# Reading a nanobody interface with an ABM domain, one swap at a time

The target is an ABM domain-containing protein from Novosphingobium: MSFGFILDFTAKRGSADEMRSRLLDAVAMSRTEPGNLLCLLMEDPEDTHRFTIFEIYRDEKAIKAHQAAAYTKESAPIIHSLFAKPMEVTRLNTVNWPATKRVTFDEGAG

The starting binder is a nanobody: QVQLVESGGGLVQVGGSLRLSCVVSGSNFDFYLIGWYRQAPGKRREMVADIFFVELAFYAGSVKGRFTISRDNAKKTSYLQMNNVKPEDTGVYYCRLSSNRSYWGQGTQVTVSS

The site on the target spans strand residues F3, F5 and E88 to L92, loop residues P86 and M87, and helical residues including Q67, K73, A76, P77 and H80. Numbering runs sequentially along each chain and follows no antibody scheme.

Every structure and verdict here comes from computation, and no affinity has been measured. Each round makes one swap in the reference, the best binder so far.

## Round 1: N28E

Q: The binder's N28, in CDR1, has no stable contact with the target. What does glutamate do here?

A: The calculation favors it, and N28E enters the reference. E28 lies against the target's R91 and forms a salt bridge with it, a likely source of the gain. The binder also repositions, its Y32 and F52 gaining contacts while L33, Y37 and M47 lose some, so the charge pair may not be the whole explanation.

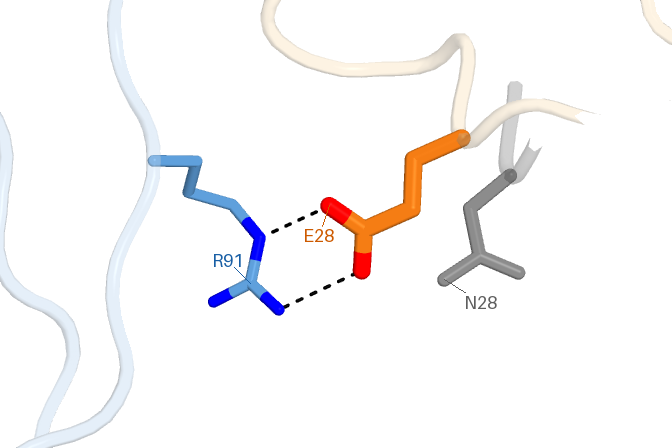
N28E beside the target's R91, with the old side chain gray, the new one orange and target residues blue. Dashes in these pictures mark polar contacts in a single prediction; the discussion ignores those that don't recur across predictions.

## Round 2: N100R

Q: In CDR3, N100 shares a backbone hydrogen bond with the target's V89. How does arginine compare?

A: It scores above the reference and is carried forward. R100 keeps the bond and adds contact with the target's T90. Its long side chain probably covers more of the strand.

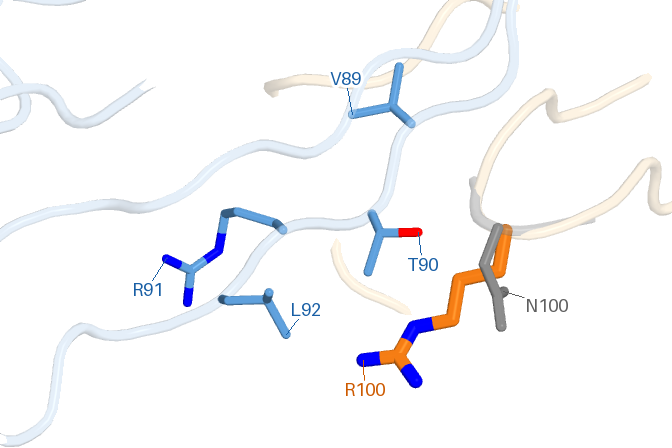
N100R with target residues V89 to L92.

## Round 3: S98W

Q: S98, in CDR3, hydrogen-bonds to the backbone of the target's M87. What happens with tryptophan?

A: The design is strongly disfavored. W98 rests on the target's P86, but the hydrogen bond is gone and the binder's R96 loses its own P86 contact. The large ring seems to crowd a spot suited to a small hydroxyl.

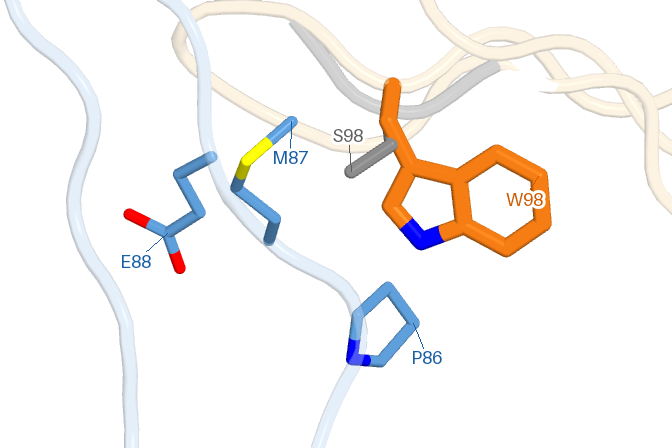
S98W with the target's P86, M87 and E88.

## Round 4: F53Q

Q: The CDR2 residue F53 leans on the target's Q67. How does glutamine fare in its place?

A: The two score about level, so F53 stays. Q53 still touches Q67 and adds a hydrogen bond to it, which may just offset the loss of the ring's surface.

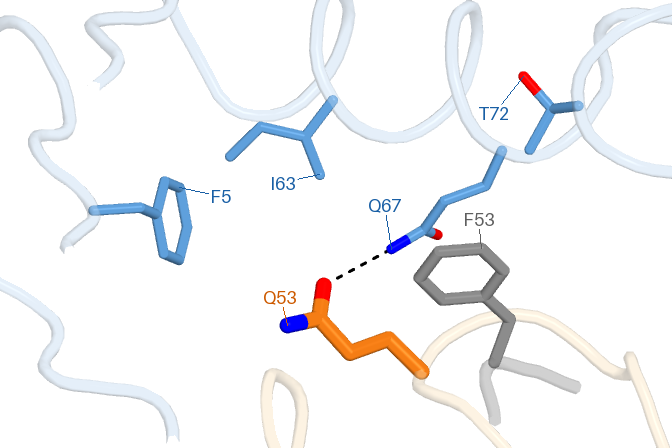
F53Q with the target's F5, I63, Q67 and T72.

## Round 5: R100T

Q: R100 bonds to the target's V89 through its backbone and touches T90. What does threonine change?

A: It scores below the reference. T100 only grazes T90, and the V89 bond disappears. Contacts rearrange elsewhere too, including loss of the bond from the binder's D50 to the target's H80. As in round 2, length appears useful here, and threonine's branching may also disturb the loop.

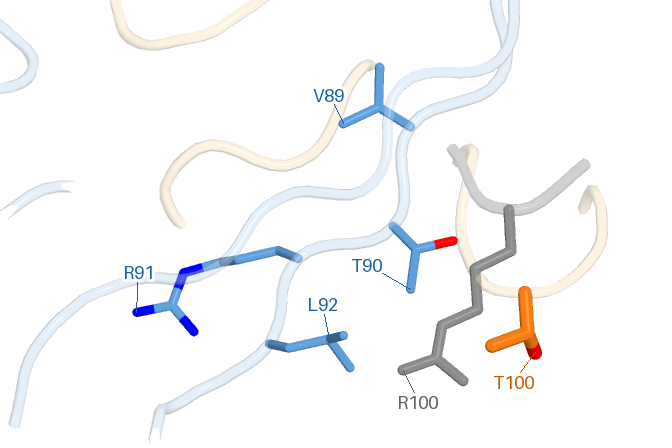
R100T with target residues V89 to L92.

## Round 6: L33W

Q: L33, in CDR1, only brushes the target's P86 and M87. What follows from a swap to tryptophan?

A: The calculation has no real preference, and L33 remains. W33 reaches the target's H80, F83 and M87, so the contacts alone do not explain the tie. More contact need not mean a better design.

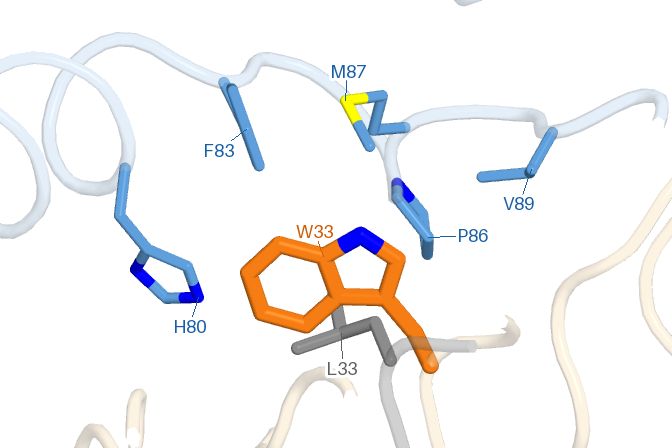
L33W with the target's H80, F83, P86, M87 and V89.

## Round 7: R96Y

Q: R96, in CDR3, sits against the target's P86. How does tyrosine compare?

A: It scores much the same, and the reference keeps R96. Y96 also covers P86, suggesting that surface matters more than charge here. The binder's Y37 gains a P86 contact, while its E28 salt bridge and its L56 contact with the target's K73 are lost, perhaps cancelling any benefit.

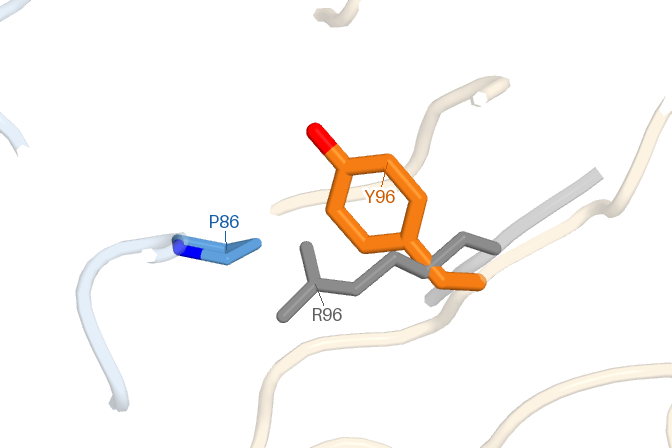
R96Y next to the target's P86.

## Round 8: S99Y

Q: The backbone of S99, in CDR3, hydrogen-bonds to that of the target's V89. What is the effect of tyrosine?

A: The calculation disfavors it. Y99 loses the bond and hardly meets V89, although the binder's Y32 and L33 pick up contacts. A bulky side chain probably keeps the two backbones from pairing.

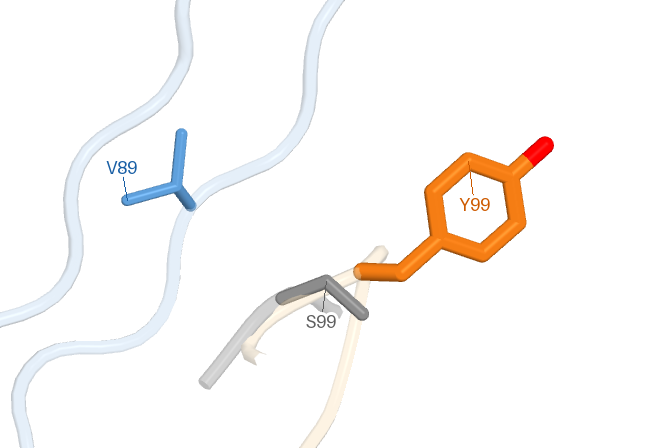
S99Y next to the target's V89.

## Round 9: D50F

Q: D50, in CDR2, hydrogen-bonds to the target's H80. What happens when phenylalanine replaces it?

A: The design scores far below the reference. The binder cannot be placed with confidence, so there are no new contacts to interpret. Losing the histidine's polar partner is a plausible cause, and added bulk may contribute.

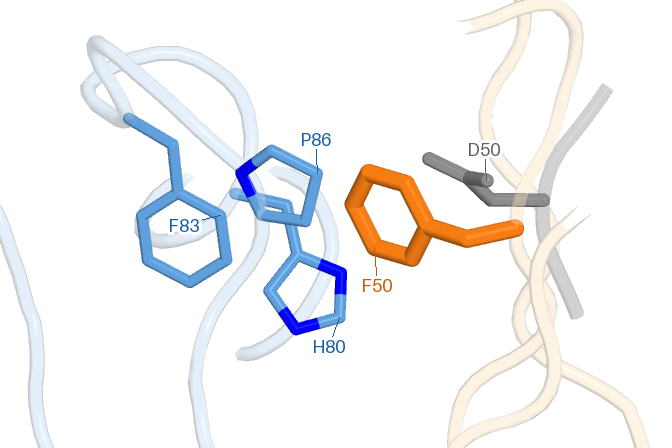
D50F with the target's H80, F83 and P86.

## Round 10: F31G

Q: F31, in CDR1, nestles among the target's F3, F5, I63 and R91. How does glycine fare?

A: It is heavily disfavored. G31 makes only faint contact with F5 and R91, and the binder loses the E28 salt bridge and the S98 hydrogen bond, despite some new contacts elsewhere. The ring likely anchors CDR1 in this largely hydrophobic patch.

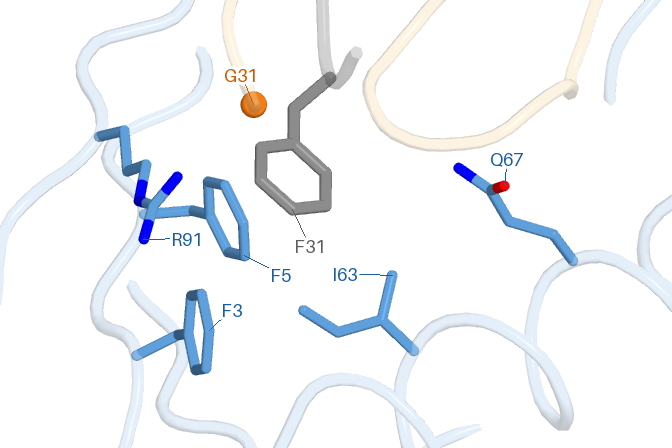
F31G with the target's F3, F5, I63, Q67 and R91.

## Round 11: D50N

Q: Asparagine resembles aspartate in size but is neutral. What does it do at D50, the partner of the target's H80?

A: This design also falls far below the reference, again without a reliable placement. Bulk cannot readily explain both swaps at this position. The carboxylate itself seems to matter, through its charge or its ability to accept hydrogen bonds.

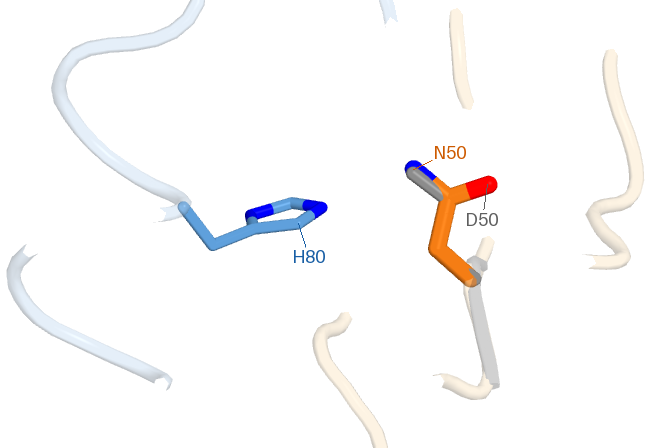
D50N laid onto the earlier design's pose, beside the target's H80.

## Round 12: F31L

Q: F31 contacts the target's F3, F5, I63 and R91. How does leucine, a smaller hydrophobic residue, compare?

A: The calculation disfavors it by a wide margin. L31 keeps F3, F5 and R91 but misses I63. CDR2 gains backbone bonds to the target's Q67, while the binder's R100 lets go of V89 and T90. Together with glycine, this suggests that the patch needs the ring's size and shape.

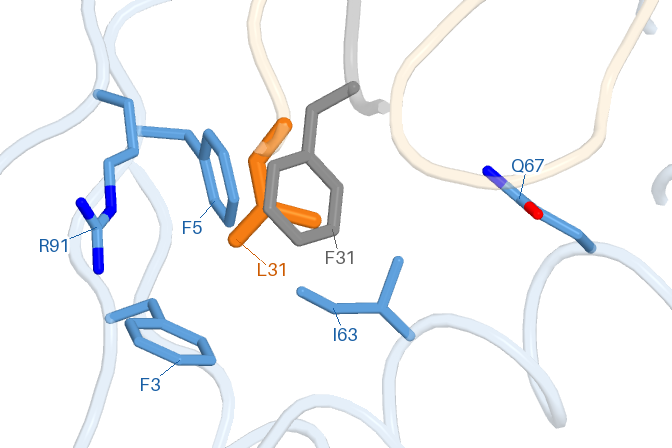
F31L with the target's F3, F5, I63, Q67 and R91.

## Round 13: F52H

Q: In the reference, the CDR2 residue F52 rests against the target's M87. What does histidine do?

A: It scores below the reference. H52 still meets M87, but the binder moves. Its L33 gains contacts along the target's M87 to V89, while F31 loses R91 and D50 loses its bond to H80. A polar ring may be a poor neighbor for methionine.

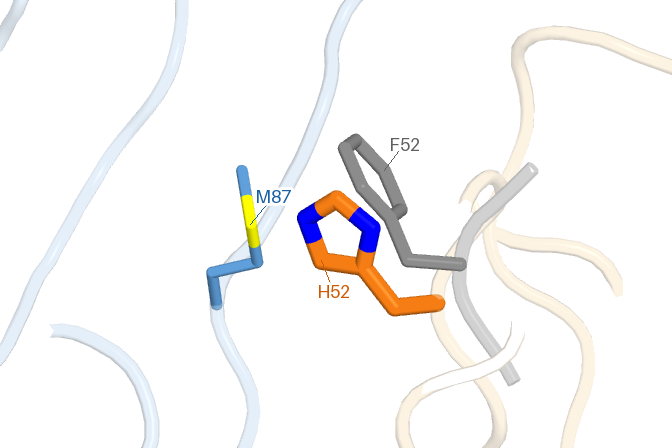
F52H next to the target's M87.

## Round 14: F58G

Q: F58, in CDR2, lies across the target's helical A76, P77 and H80. What results from glycine?

A: The score drops far below the reference. G58 makes a backbone hydrogen bond to H80, but the binder settles differently, and its F31, Y32 and L56 lose contacts. That bond apparently cannot replace a broad ring on the helix.

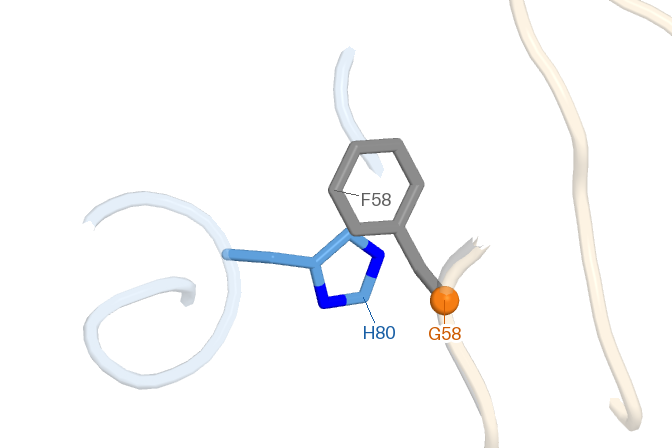
F58G near the target's H80, with the old binder laid onto the new pose.

## Round 15: F52L

Q: F52 touches the target's M87. How does leucine fare here?

A: The calculation favors it, and F52L joins the reference. L52 only skims M87, so the contacts do not account for the gain. Given the histidine result, a nonpolar side chain without a ring may simply fit more easily.

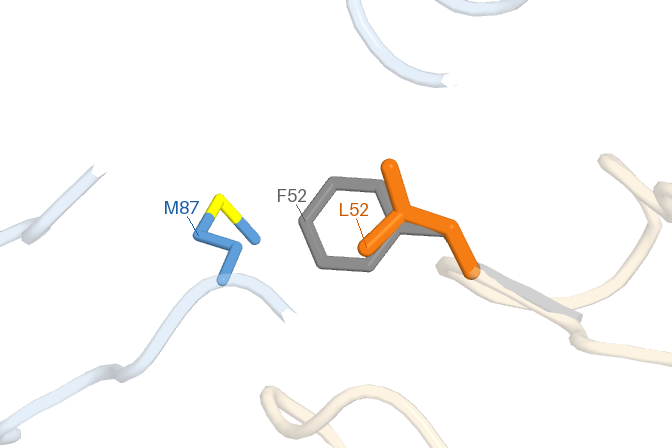
F52L next to the target's M87.

## Round 16: S98W

Q: S98 still hydrogen-bonds to the backbone of the target's M87. What does tryptophan do now that L52 is present?

A: Once more it scores far below the reference. W98 trades the bond for contact with the target's P86, which the binder's R96 loses, and E28 no longer lies against the target's R91. The repeat supports the idea that this position needs a small polar residue.

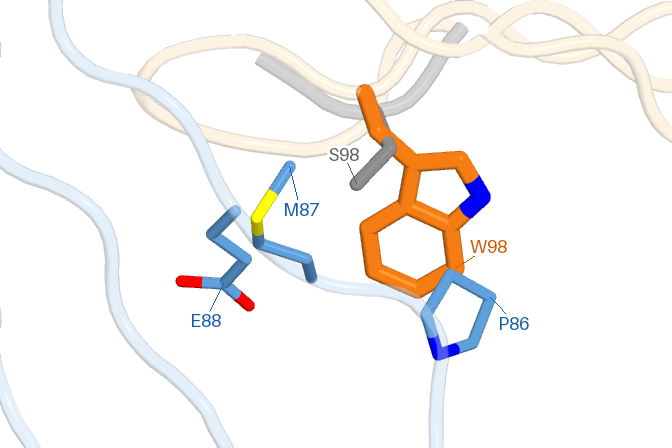
S98W with the target's P86, M87 and E88.

## What the target wants

The best design carries N28E+N100R+F52L and scores far above the start, though its predicted interface is only moderately confident.

Its sequence is: QVQLVESGGGLVQVGGSLRLSCVVSGSEFDFYLIGWYRQAPGKRREMVADILFVELAFYAGSVKGRFTISRDNAKKTSYLQMNNVKPEDTGVYYCRLSSRRSYWGQGTQVTVSS

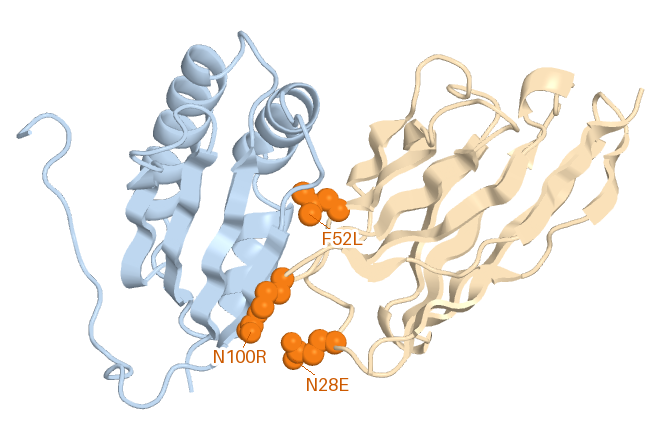
The whole final complex, with the target pale blue, the binder pale orange and the side chains that differ from the start as orange spheres.

The predictions favor phenylalanine at binder position 31, against the target's F3, F5, I63 and R91, and at 58, across its A76, P77 and H80. They also favor aspartate at 50 for the target's H80, and glutamate at 28 for its R91.

In CDR3, they favor small serines at 98 and 99, which bond to the target's backbone at M87 and V89. Arginine is preferred at 100, although the final model retains only its backbone bond to V89. At 52, leucine is preferred to either ring tested, while 33, 53 and 96 each tolerate the one alternative tried.

The computed results argue against shrinking F31 or F58, removing the carboxylate of D50, placing large rings at 98 or 99, and using histidine at 52 or threonine at 100.